Interviewer: The target is a DUF3168 domain-containing protein from Denitrovibrio, possibly a single domain of it.

Target sequence: MISIGGIALPESAVWTNELAHGLPLNSLTNCTDGCGLVHFGEKEKEIDLYVPKIAGELTRQTALLLKALAEQNSEISININGRIKTAVFRTGGLELKPISAKQLHTDTDSYYGFIRLLEV

Starting minibinder: SSELRRLFRLARRRGRAGLRAPFADGSSITPRGRPEGDRFVFNISNPVLELMGIDPDDDEVRAELEVDGRRERARFRNERARDPNRIILDPRRQ

Structure prediction before any mutation:
Amino acid sequence: MISIGGIALPESAVWTNELAHGLPLNSLTNCTDGCGLVHFGEKEKEIDLYVPKIAGELTRQTALLLKALAEQNSEISININGRIKTAVFRTGGLELKPISAKQLHTDTDSYYGFIRLLEV
Amino acid sequence: SSELRRLFRLARRRGRAGLRAPFADGSSITPRGRPEGDRFVFNISNPVLELMGIDPDDDEVRAELEVDGRRERARFRNERARDPNRIILDPRRQ
């Protein structure tokens, strides 16, 4: 079970970068003289969630609540299988699309896509 | 209380404050405010207030002031602007 600020995601939602989260972020910086620099010590703090394209899993009503929460400048708790983490939405991190394109959508139309957070 | 006054002074020094609304499962939403004179102002949209269990029409909001992980209950005043609402933390009105 995954929830974001009290908003329950469907059980089909997945934590797509779970196995990378918390691992060291090593980097190599190329210098103009041809040497490389390795940076150690950073940990992966990004939390990437995906709601699959399945009708009835994420409603437009829930997608609009997620949008309102993302627009609020706030820290939020997320609950991932009983683990509580504090996060913020990343810039452009809410990428939810309707399953079927329409000119007029209703609260029960189905949505899918990415929800990207940064653990703080 | 003396703890709330200390926490408010910390908020002023850091230039930041949160209005924290915990949920029963231990999760929370903590909108951030900004300083305005001796007060802090929180602009919170109606959908987010409702998600936090706060009636947008109430004049008084009882929630937690949060600064750097420290939390104290406080009284906030809702000026009931059109969405978003303007929620005020005033140390002299506690």

Designer: Every structure and outcome here comes from a computational prediction, with no assay behind it.

Interviewer: The first round makes F23R, S28A and P31V in the binder. F23 rests on target G5 and G6, S28 hydrogen-bonds to target S77, and P31 lies against target Q72 and S74. Any predicted binding penalty?

Designer: None, and no bonus either, so the starting design remains the parent sequence. R23 only grazes the glycines and V31 loses S74. A28 keeps the backbone bonds to S77, which may matter more than the serine hydroxyl.

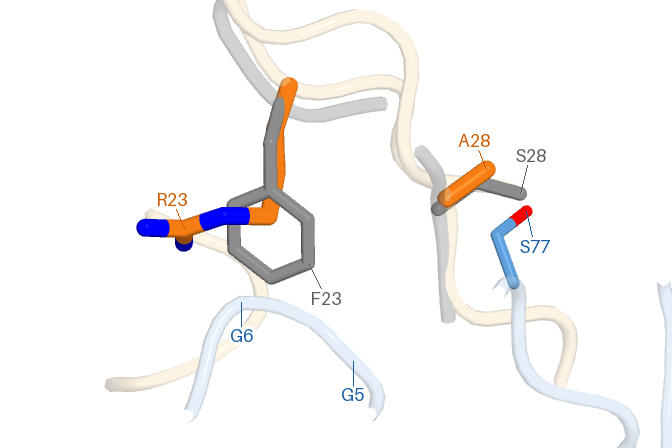
Binder S28A and F23R beside target G5, G6 and S77, with old side chains gray, new ones orange and target residues blue. Each close-up shows one of several predicted models, with close polar atoms joined by dashes; some don't hold up in repeat predictions, and the text doesn't count them.

Interviewer: Next come S27T and E72L. Binder S27, on strand 2, brushes target G6, S77 and I84, while E72 has no steady contact. What is the predicted consequence?

Designer: Binding is predicted to strengthen, and both substitutions enter the parent sequence. T27 hydrogen-bonds to the target's G6 backbone and packs against S77, I78 and N79. Threonine suits strands and adds a methyl group, a plausible explanation, though L72 could contribute from outside the interface.

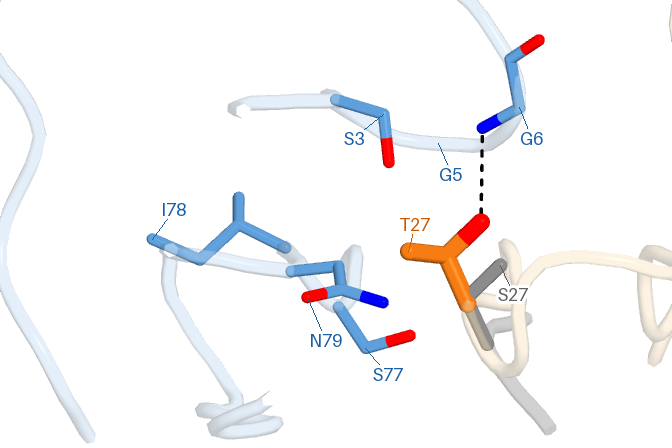
Binder S27T near target G6, S77, I78 and N79.

Interviewer: Would the modelled grip be firmer with F23Y, N43P and I44L? F23 covers the target's glycines, and on binder strand 4, N43's backbone bonds to target Q72 while I44 packs against it.

Designer: No, far less firm, with no reliable bound structure. Proline lacks a backbone NH and could disrupt that strand, but the three effects can't be separated.

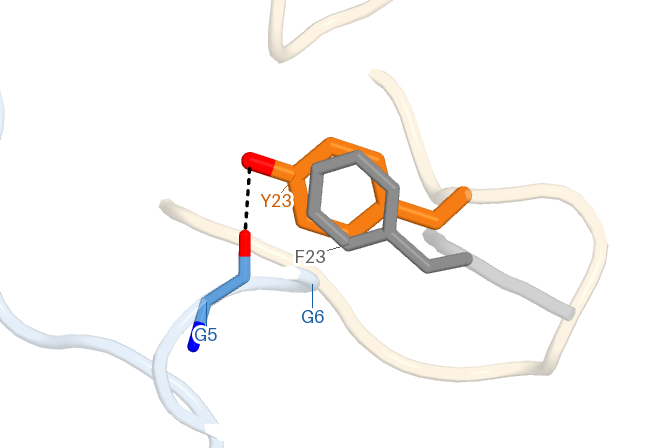
Binder F23Y by target G5 and G6.

Interviewer: Take T30D, R32E and I44L. Binder T30 pairs its backbone with target E75, R32 forms a salt bridge to that glutamate, and I44 touches target Q72. Predicted improvement or liability?

Designer: A severe predicted liability: the model can't place the binder with confidence. Trading a salt bridge for two acids near E75 probably causes repulsion.

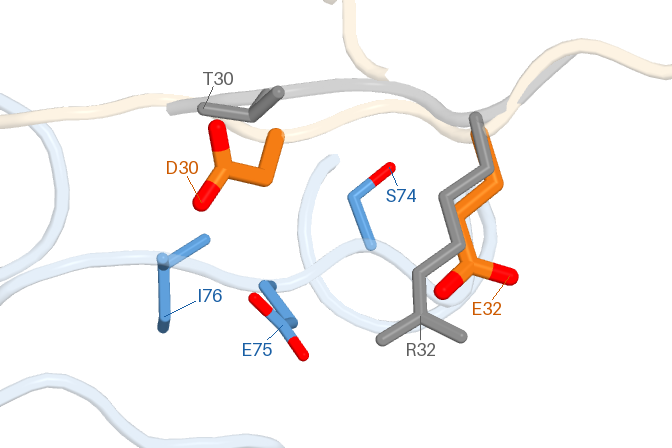
Binder R32E and T30D, overlaid on the earlier pose, near target S74, E75 and I76.

Interviewer: Is a penalty expected from I29V and I44E? Binder I29 nestles against target G5, L69 and I76, and I44 against target Q72.

Designer: Yes, a large one, and the binding mode becomes uncertain. Valine may underfill that hydrophobic patch, or glutamate may put a charge where nonpolar packing is needed.

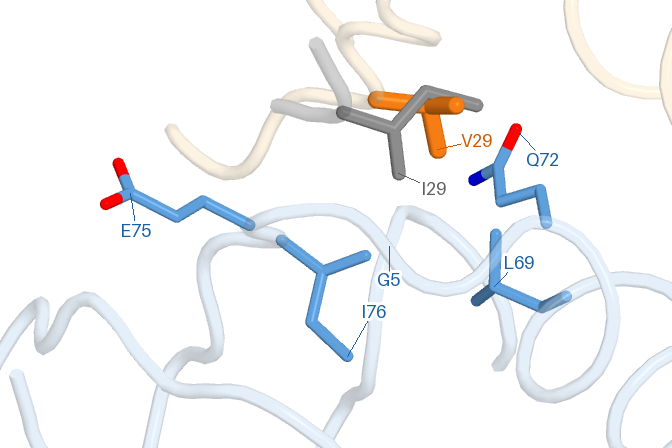
Binder I29V among target G5, L69 and I76.

Interviewer: How do P22D, L65V and R82P affect predicted binding? None of these binder residues steadily touches the target.

Designer: It becomes stronger, and all three join the parent sequence. The new residues stay out of contact too, although T27 now reaches target G5. The contacts hardly explain the gain; perhaps the binder's fold is better supported.

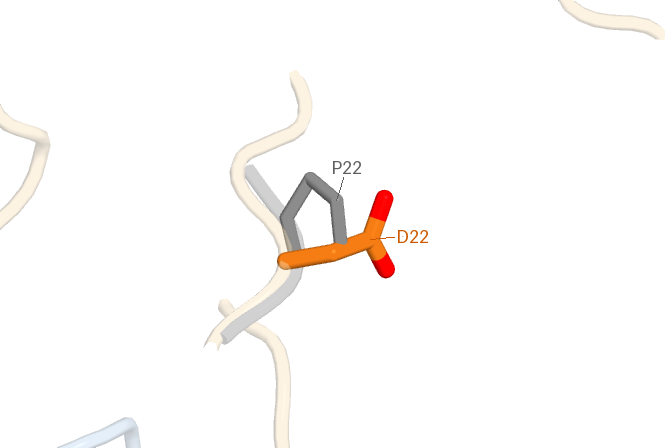
Binder P22D, with no target residue close enough to draw.

Interviewer: Would F23V and T30Q give a firmer hold in the model? Binder F23 sits over target G5 and G6, and T30 pairs with target E75.

Designer: No, a looser one. Q30 keeps the backbone pairing and adds packing on E75, but V23 scarcely reaches the glycines, and binder D25 loses its bond to target S3. Glycines leave the backbone exposed, and valine may be too short to cover it.

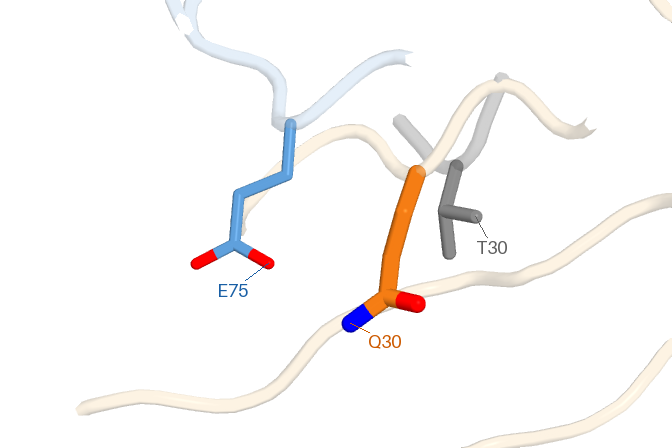
Binder T30Q beside target E75.

Interviewer: Are F23E and S45P expected to help or hurt? F23 has its glycine contacts, and binder S45 lightly touches target A68 and Q72.

Designer: They hurt the prediction badly, leaving no trustworthy complex. Glutamate is a poor substitute for a flat nonpolar ring, and proline may distort strand 4. Either could be responsible.

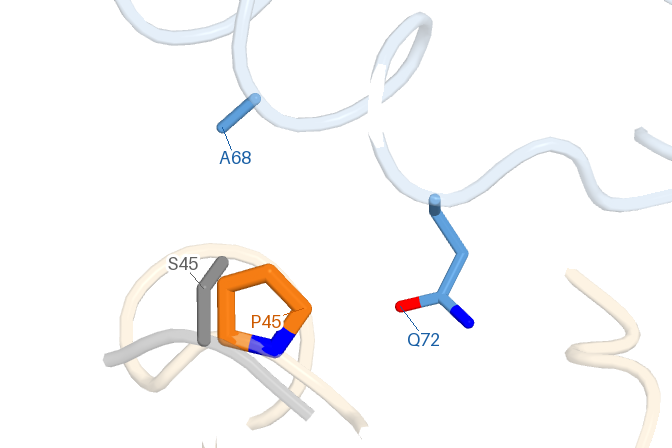
Binder S45P near target A68 and Q72.

Interviewer: Now D25H and T27A. Binder D25, in a loop, hydrogen-bonds to target S3 and N79, and T27 bonds to target G6 while packing on G5 and S77 through N79. Any modelled cost?

Designer: Yes, there is a cost. H25 makes no lasting contact, and A27 only skims the surface. Both give up hydrogen bonds, which likely loosens this end of the interface.

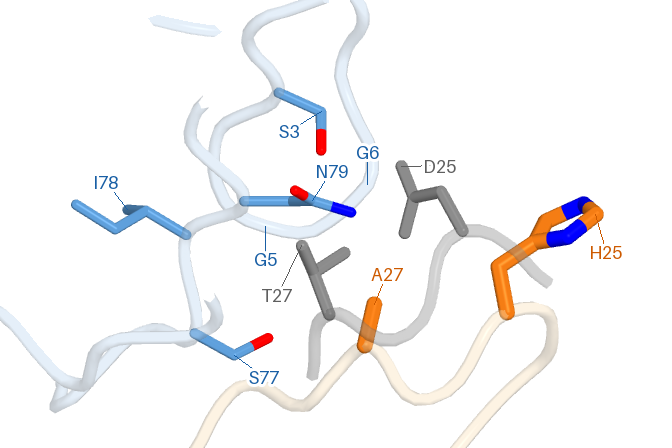
Binder T27A and D25H near target S3, G5, G6 and N79.

Interviewer: What does the model make of F23Y with N43D? Binder F23 lies on the glycines, and N43's backbone bonds to target Q72.

Designer: Predicted binding is much weaker, with no dependable pose. Both variants carrying Y23 fare this way, so its hydroxyl may be unwelcome. Both also change N43, however, so the cause stays open.

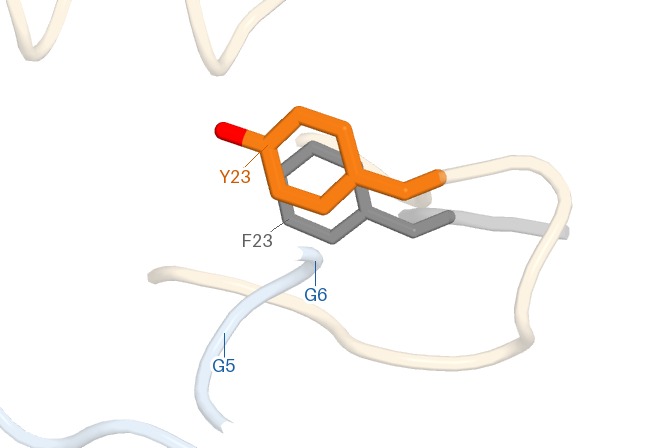
Binder F23Y, overlaid on the earlier pose, by target G5 and G6.

Interviewer: Would the binder be expected to hold tighter with F23W and L51I? F23 meets target G5 and G6, and L51, on binder helix 2, packs against target I7 and L65.

Designer: No, much less tightly. W23 still covers the glycines, but I51 trades I7 for target L69, and binder I29 loses target G5 and L69. The larger ring or isoleucine's earlier branch may upset the fit of the hydrophobic cluster.

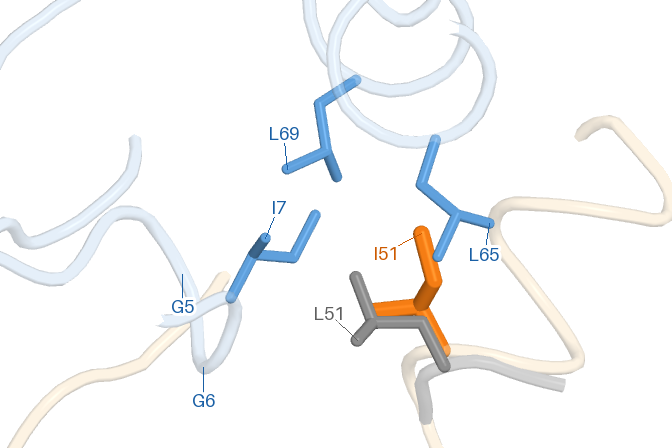
Binder L51I among target I7, L65 and L69.

Interviewer: And L51I with I44K: a predicted gain or a liability? L51 has those same partners, while binder I44 now only brushes target Q72.

Designer: A major liability, and the predicted placement is unreliable. Isoleucine at 51 again comes under suspicion, though lysine at 44 could also disturb the binder's own packing.

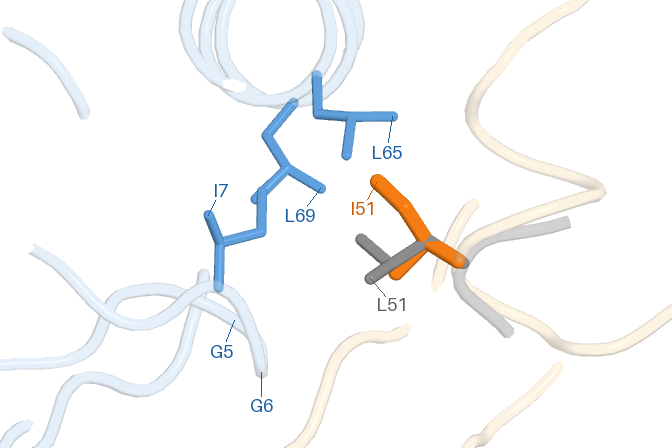
Binder L51I near target I7, L65 and L69.

Interviewer: Do I44L and S45E carry a computed penalty? Both binder positions lightly touch target Q72, and S45 also grazes A68.

Designer: They do. L44 remains a marginal contact, E45 lands near target E71, and binder R32 loses its salt bridge to target E75. Repulsion between the neighboring glutamates is a likely contributor.

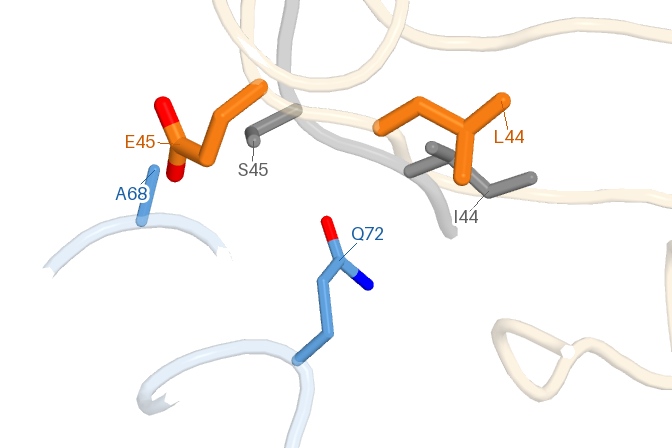
Binder S45E and I44L near target A68 and Q72.

Interviewer: What follows from P47L and V48N? Both old residues sit on binder helix 2 and pack against A68 in the target's helix.

Designer: Predicted binding weakens. L47 keeps A68, and N48 hydrogen-bonds to the A68 backbone and to Q72, but binder L51 loses target L65. The new polar bonds may not repay the loss of nonpolar packing.

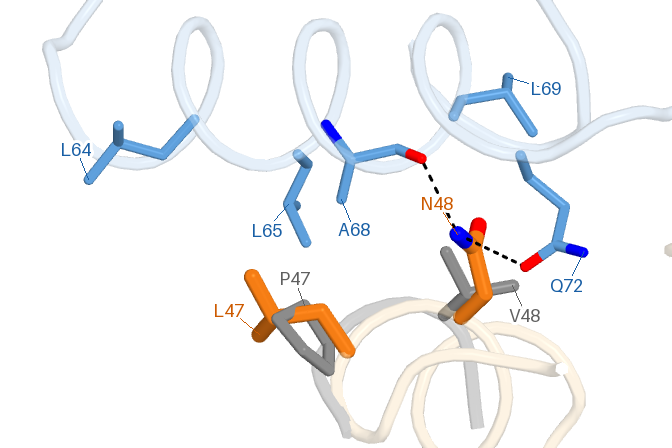
Binder V48N and P47L against target L65, A68 and Q72.

Interviewer: Would T27S and R73P tighten the predicted hold? Binder T27 bonds to target G6 and packs on G5 and S77 through N79; binder R73, on strand 6, has no steady contact.

Designer: No, they loosen it greatly. S27 keeps the hydrogen bond but loses the packing, which suggests threonine's methyl group matters. A strand proline may also harm the fold.

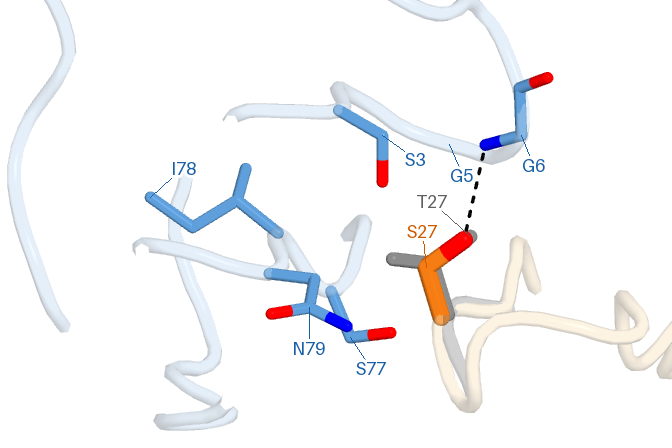
Binder T27S near target G5, G6, S77, I78 and N79.

Interviewer: Are I44L and V48L an asset or a liability in the model? Binder I44 grazes target Q72, and V48 rests on target A68.

Designer: A liability. L48 packs on Q72 instead, P47 loses A68, and target E75 loses its backbone pairing with T30 and its salt bridge with R32. The longer side chain at 48 may nudge the binder out of position, though L44 could share the blame.

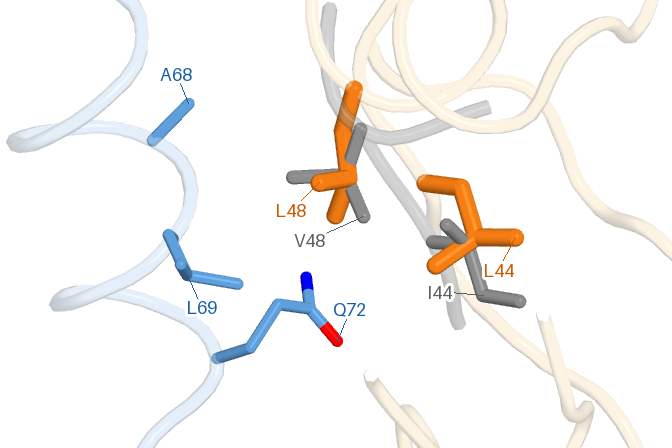
Binder V48L and I44L beside target A68, L69 and Q72.

Interviewer: Any predicted penalty from D25N, N43S and L51K? Binder D25 bonds to target S3 and N79, N43 bonds to Q72, and L51 packs on I7 and L65.

Designer: Yes, a heavy one, and no convincing complex emerges. Lysine would bring a charge into a hydrophobic patch, making it the likeliest cause, but it isn't tested alone.

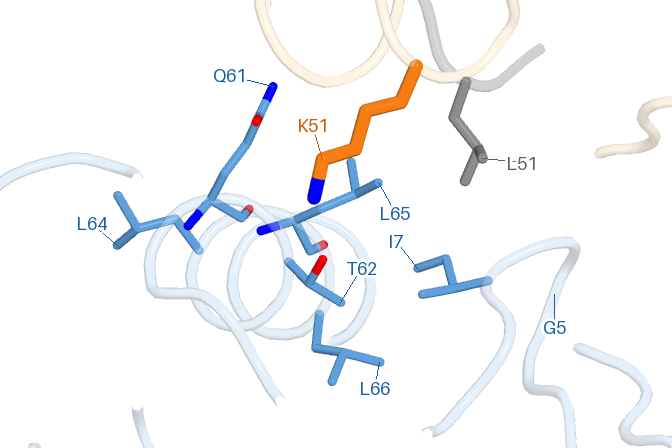
Binder L51K, overlaid on the earlier pose, near target I7 and L65.

Interviewer: What consequence do D59P and P84H have? Binder D59 is in a loop and P84 on strand 7, neither in steady contact with the target.

Designer: Predicted binding becomes stronger, and both are kept. Neither new residue contacts the target, yet binder T30 gains a hydrogen bond to target S74, P31 packs on S74, and R32 pairs its backbone with target N73. Proline may stiffen the loop, while removing one may relieve the strand, but any such effect is indirect.

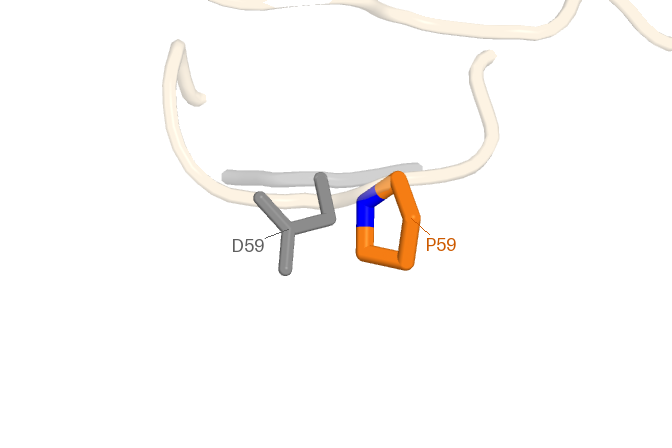
Binder D59P, with no target residue near enough to show.

Interviewer: Which design comes out best overall?

Designer: The one carrying P22D, S27T, D59P, L65V, E72L, R82P and P84H. It is predicted to bind far better than the start, with a confidently modelled interface.

Final sequence: SSELRRLFRLARRRGRAGLRADFADGTSITPRGRPEGDRFVFNISNPVLELMGIDPDDPEVRAEVEVDGRRLRARFRNERAPDHNRIILDPRRQ

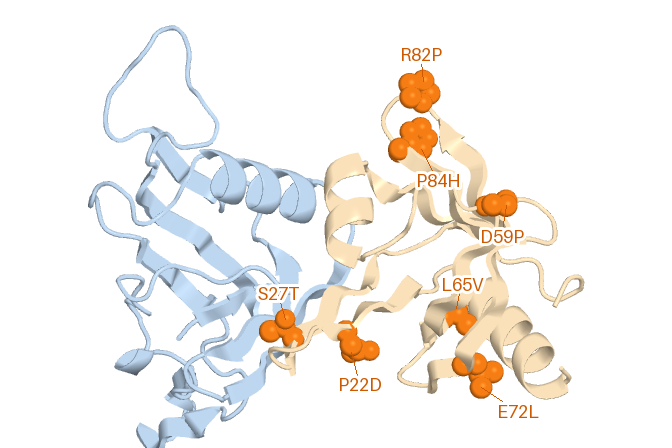
The final complex, with the target pale blue, the binder pale orange and side chains that differ from the start as orange spheres.

Interviewer: So what does this target want from a binder?

Designer: The predictions favor a binder strand and adjoining loop, positions 27 to 32, running along target N73 to N79. Threonine at 27 supplies both a hydrogen bond and packing, while 28 and 30 work largely through their backbones. Aspartate at 25 reaches target S3, and arginine at 32 complements target E75.

They also favor closely fitted nonpolar side chains: F23 over target G5 and G6, I29 against L69 and I76, P47 and V48 on A68, and L51 against I7 and L65. Binder strand 4, with I44 retained, offers backbone bonds from N43 and S45 to target Q72.

They disfavor acids near target E71 or E75, charges in the hydrophobic patch, new prolines in strands, and reshaping the side chains at 48 and 51. Positions away from the interface are worth varying too. Since the substitutions all come in groups, these preferences remain inferences.